# Substitutions in a minibinder against a dephospho-CoA kinase

The binder covered a surface of the GTP-dependent dephospho-CoA kinase from Methanosarcinales where exposed strand edges lie beside a largely hydrophobic, helix-lined patch with charged residues at its rim. The starting minibinder, 93 residues long, paired a short strand with those edges and laid its third helix across the patch.

Target sequence: MAALKSVIDSSEPAKIIAVGDITTCNLIESGILPDICIVDHLTCRAAVSDEVVRRIRHPAFTEISVDNPAGSITLELVTRMADAMQSGGHTRIFVRGEEDLAVMPAVVLAPPSSIVIYGQPSSGCVLISVTPEKKREIQKLLNQMEYTSDDDTLWRMLNED

Starting binder sequence: QLSFELPDFNEEPAPGPPPPGSFRLRLRRSPEAVERARRVLRAIRDDPSASPDIRARAERLLRAVEEAEKISYPEVLAIQVLFEEYQAEQARQ

Nothing was measured in the laboratory: all structures were predicted, and each outcome was called from a model's assessment of the interface. Every design was made from, and compared with, the best one so far, called the parent.

## P74L

P74L, in the binder's third helix, scored above the starting design and became the parent. Proline had rested against target D100 and Y118. Leucine kept the packing and backbone hydrogen bond with Y118 but exchanged D100 for target V103. Its longer nonpolar side chain probably suited this hydrophobic site better.

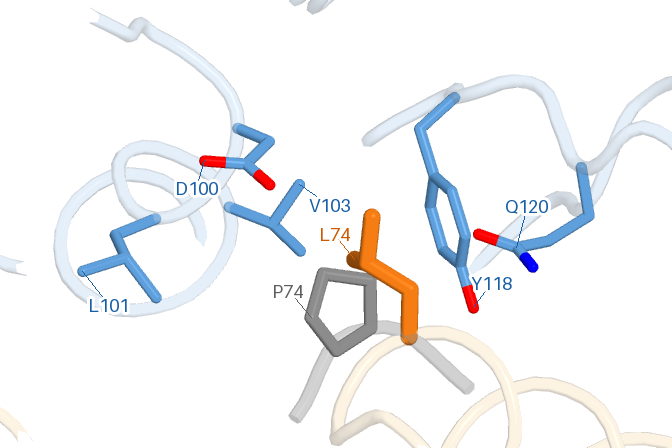
Binder P74L, with the old side chain in gray, the new one in orange and target residues D100, L101, V103, Y118 and Q120 in blue. Here and below, any dashes link polar atoms that lie close in one sampled model; the text goes by what most predictions agree on, which may be fewer bonds.

## G21N + R29P

G21N + R29P was predicted to boost binding, and both substitutions were carried forward. In the binder's strand, glycine had made a backbone hydrogen bond with target L75. Asparagine kept it, packed against L75, paired with the backbone of target T148 and hydrogen-bonded to target S149. Binder loop position 29 had no lasting contact as either residue. Firmer strand pairing is a plausible explanation, although neither substitution was tested alone.

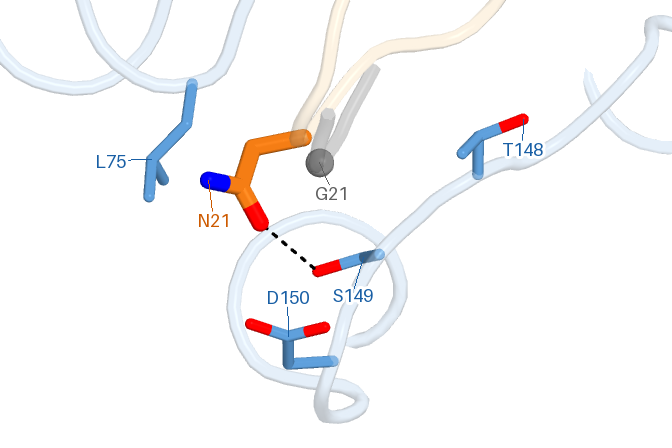
Binder G21N beside target L75, T148, S149 and D150.

## N10T

N10T scored level with the parent and was not kept. Neither asparagine nor threonine at this binder loop position engaged the target steadily.

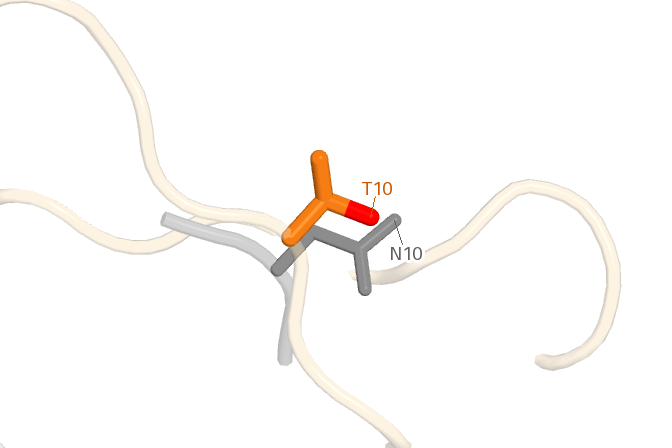
Binder N10T, with no target residue near enough to draw.

## R24K

R24K, in the binder's strand, scored below the parent and was discarded. Arginine had held target E146 through backbone pairing, packing and a salt bridge. Lysine retained only the backbone pairing, and binder P18 and R26 also lost their packing against E146. Positive charge alone was evidently insufficient, perhaps because arginine's longer reach and broad guanidinium group fit the glutamate better.

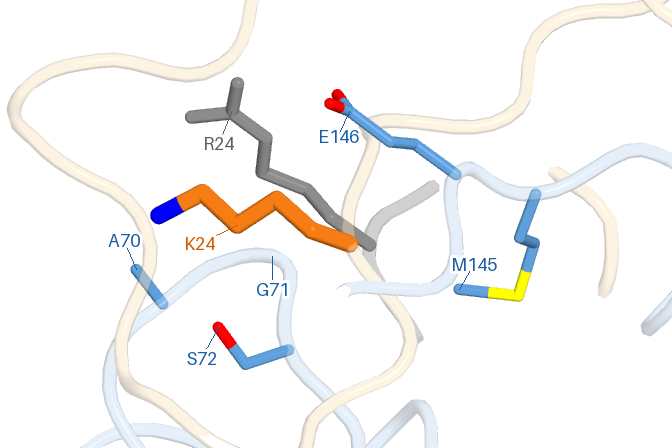
Binder R24K near target G71, S72, M145 and E146.

## S22G + L27M

Together, S22G + L27M were predicted to diminish binding, so the parent stayed. Serine in the binder's strand had packed against target T74; glycine lost that contact while still pairing with target T148. In the following loop, methionine lay against target Q144 just as leucine had. Glycine's flexibility may have loosened the strand, since binder N21 also lost its backbone bond to T148, but the two effects were not separated.

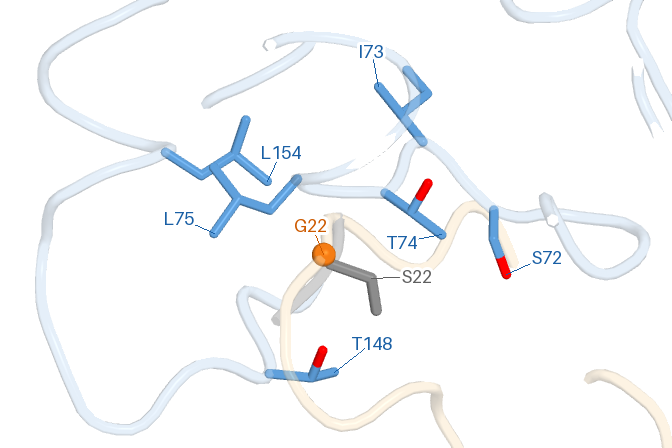
Binder S22G among target S72, I73, T74, L75 and T148.

## P18A

With P18A the design scored about even with the parent, and proline was retained. The ring, in the binder loop before the strand, had lain against target E146 and T148, whereas alanine only grazed them. That packing appeared dispensable.

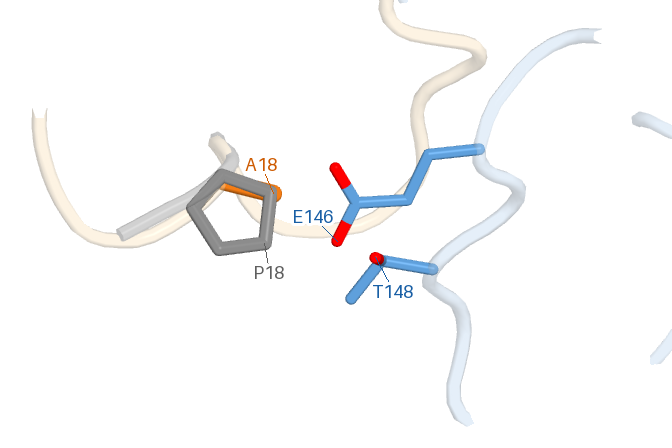
Binder P18A next to target E146 and T148.

## L25A + K70E + V81R

L25A + K70E + V81R scored far below the parent and was dropped. Just past the binder's strand, alanine preserved the backbone bond to target G71 but gave up leucine's packing against target L101 and M145. Binder loop position 70 made no steady contact before or after. In the third helix, arginine kept valine's contact with target V126 and added a hydrogen bond to the backbone of target L127. Losing side-chain contacts at 25 with nothing in exchange, or placing a charge against nonpolar V126, could each have contributed.

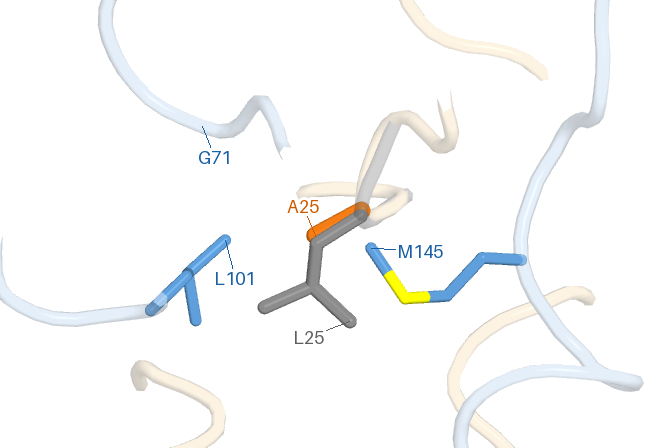
Binder L25A with target G71, L101 and M145.

## L25R

L25R was predicted to boost binding and gave the new parent. Like alanine, arginine lost the packing against target L101 and M145 and kept the backbone bond to target G71. However, it also packed against G71 and formed a salt bridge with target E98. Reaching this acidic neighbor apparently more than repaid the lost hydrophobic contact.

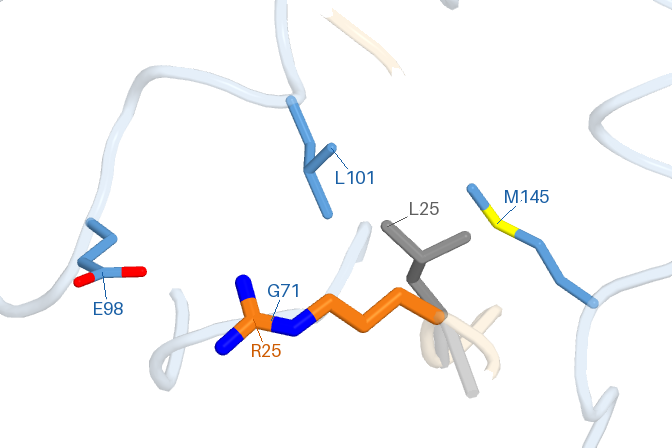
Binder L25R with target G71, E98, L101 and M145.

## E66D

E66D left the prediction essentially unchanged and was not adopted. It shortened an acidic side chain in the binder's second helix, and neither version made sustained contact with the target.

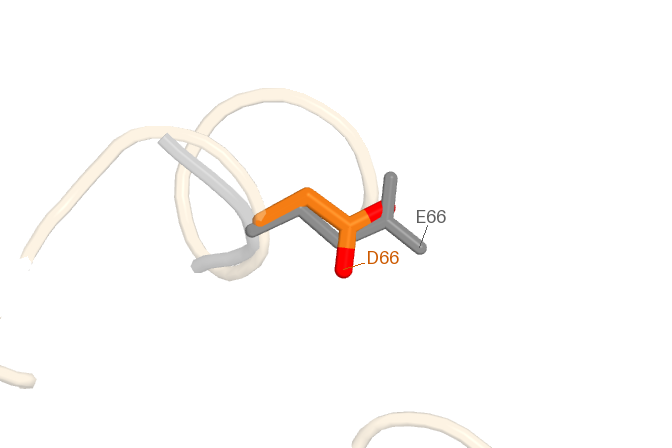
Binder E66D, with no target residue in drawing range.

## S22D + R25I + R60T

A large drop in predicted binding followed S22D + R25I + R60T, and the set was rejected. Aspartate at binder position 22 added hydrogen bonds to target S72 and T148, although neighboring N21 lost its backbone pairing with T148. Isoleucine at 25 restored packing against target L101 and M145 but gave up the salt bridge to target E98. In the second helix, threonine merely touched target S122, whose backbone arginine had hydrogen-bonded. The lost salt bridge probably mattered, given the L25R result, but the size of the drop cannot be assigned to any one substitution.

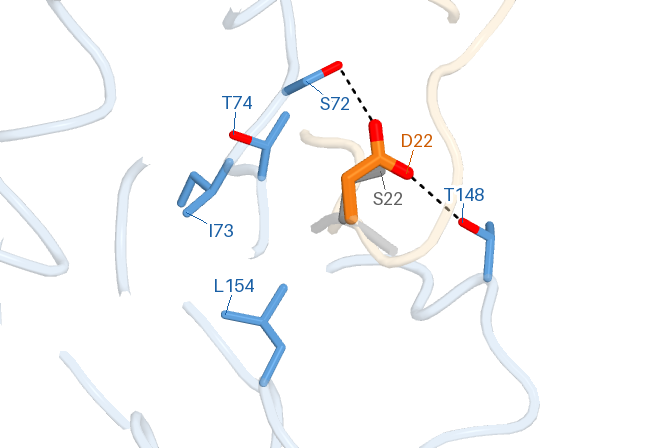
Binder S22D among target S72, I73, T74, T148 and L154.

## N10T + E66D + Q87E

N10T + E66D + Q87E scored on a par with the parent, which remained in place. None of these binder positions, in the first loop, second helix and third helix respectively, had a steady partner on the target before or after substitution.

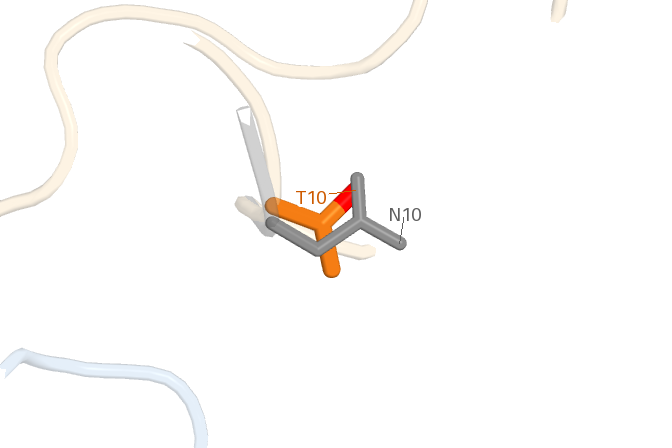
Binder N10T, with no target residue close enough to show.

## A64P + L74M

For A64P + L74M, predicted binding hardly moved, and neither substitution was kept. Proline in the binder's second helix settled against target S122, which alanine had only brushed. Methionine at 74 reproduced the parent leucine's contacts with target D100, V103 and Y118 and added target L101. The site seemed to accept another flexible nonpolar side chain of similar size, although opposing effects of the two substitutions could have canceled.

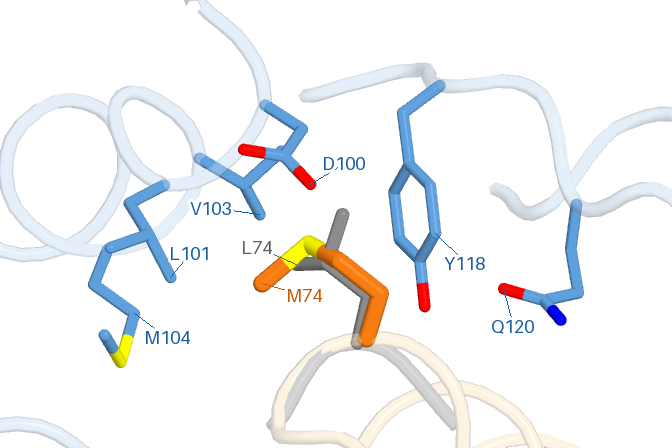
Binder L74M with target D100, L101, V103, M104, Y118 and Q120.

## R26N + Q80E

R26N + Q80E scored below the parent and was set aside. Arginine in the binder loop had hydrogen-bonded to the backbone of target Q144 and packed against target E146; the shorter asparagine did neither. In the third helix, glutamine had hydrogen-bonded to both target K134 and E137. Glutamate made a salt bridge with K134 but brought its negative charge close to E137. A neutral amide may suit this mixed-charge pair better, though the lost arginine contacts could equally explain the decline.

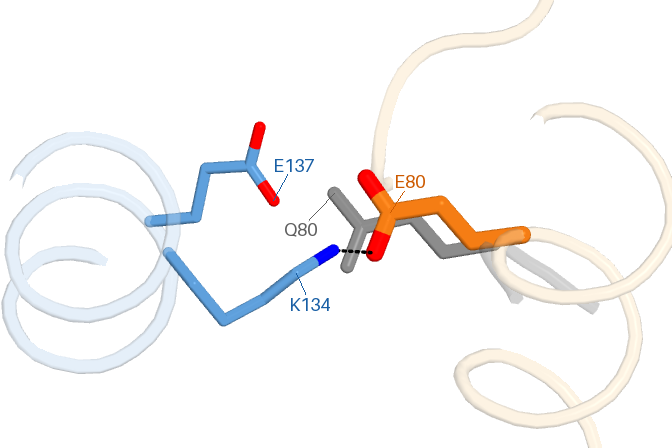
Binder Q80E beside target K134 and E137.

## N10T

N10T, now made in the parent carrying R25, again scored about the same and was left out. Binder position 10 still had no lasting contact. Binder R26 lost its packing against target E146, without evident cost.

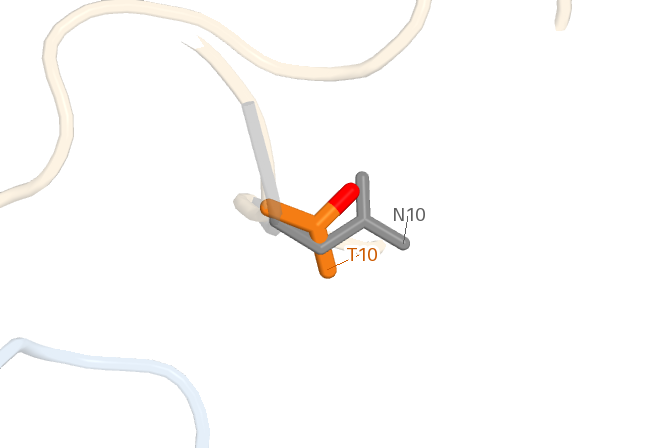
Binder N10T, with no target residue nearby to draw.

## L74W

L74W was predicted to diminish binding sharply, so leucine stayed. Tryptophan kept contact with target V103 and Y118 and reached target M104, I128 and I138, but lost target D100 and the backbone hydrogen bond to Y118, bonding to it through the side chain instead. The binder shifted on the target, and its L6 and D8 lost contacts. The indole was probably too bulky for a site that had accommodated leucine and methionine.

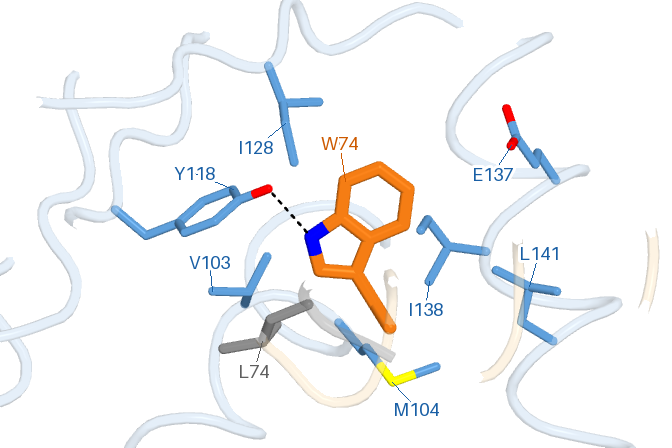
Binder L74W among target V103, M104, Y118, I128, I138 and L141.

## N10T + E66D + I71V

N10T + E66D + I71V scored above the parent, and all three were carried forward. None of these binder residues contacted the target steadily, before or after. Elsewhere, binder P13 gained packing against target E146 while binder L77 lost it against target I128. The earlier neutral results for N10T and E66D point toward I71V, in the loop before the third helix, but it was never tested alone, and the contacts do not explain the gain.

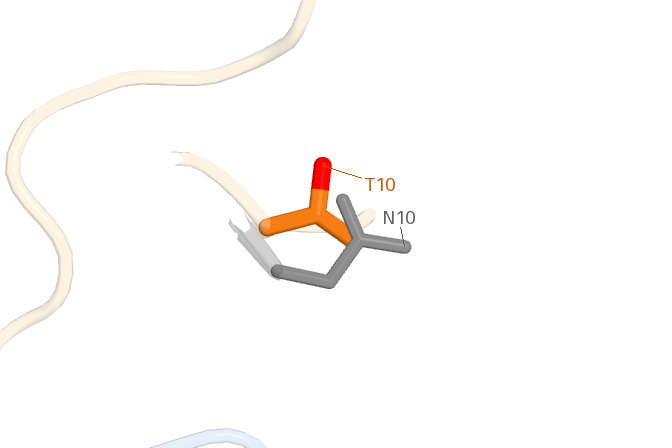
Binder N10T, with no target residue within drawing distance.

## The resulting design

The best design carried N10T + G21N + L25R + R29P + E66D + I71V + P74L. It scored far above the starting design, and its interface was predicted with confidence.

Final binder sequence: QLSFELPDFTEEPAPGPPPPNSFRRRLRPSPEAVERARRVLRAIRDDPSASPDIRARAERLLRAVDEAEKVSYLEVLAIQVLFEEYQAEQARQ

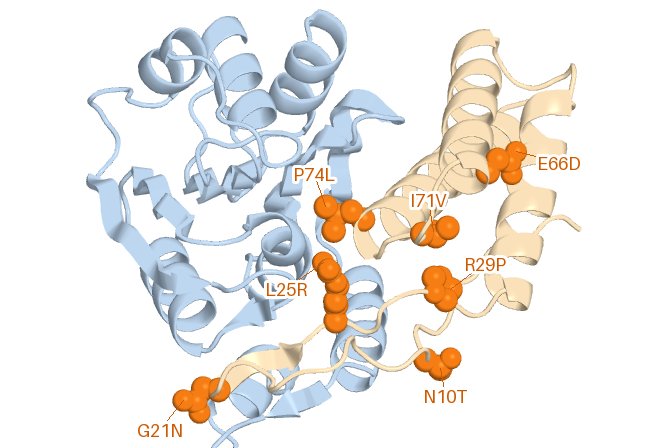
The whole final complex, with the target in pale blue, the binder in pale orange and side chains that differ from the start as orange spheres.

## What the predictions favor against this target

The predictions favor a binder strand, here positions 21 to 25, whose backbone pairs with target G71, I73 and L75 on one side and E146 and T148 on the other. Binder F23, never varied, supplied a large hydrophobic anchor against target L142, M145, Y147, L154, W155 and L158. Arginine was preferred at binder 24 and 25, where it reached target E146 and E98. Binder N21, S22 and R26 also appear worth keeping, on evidence from combined substitutions only.

On the third helix, binder position 74 called for a medium-sized nonpolar side chain, such as leucine, against target V103 and Y118. Binder Y73, L77 and V81 covered the surrounding hydrophobic surface, while neutral Q80 bonded to target K134 and E137 at its rim.

The clearest things to avoid are tryptophan at binder 74 and lysine at 24. Glycine or aspartate at 22, alanine or isoleucine at 25, asparagine at 26, glutamate at 80 and arginine at 81 are suspect, having appeared only in combinations that scored below their parents. Added contacts were not enough in themselves: the predictions favored side chains that fit the available space and charge while leaving the backbone hydrogen bonds intact.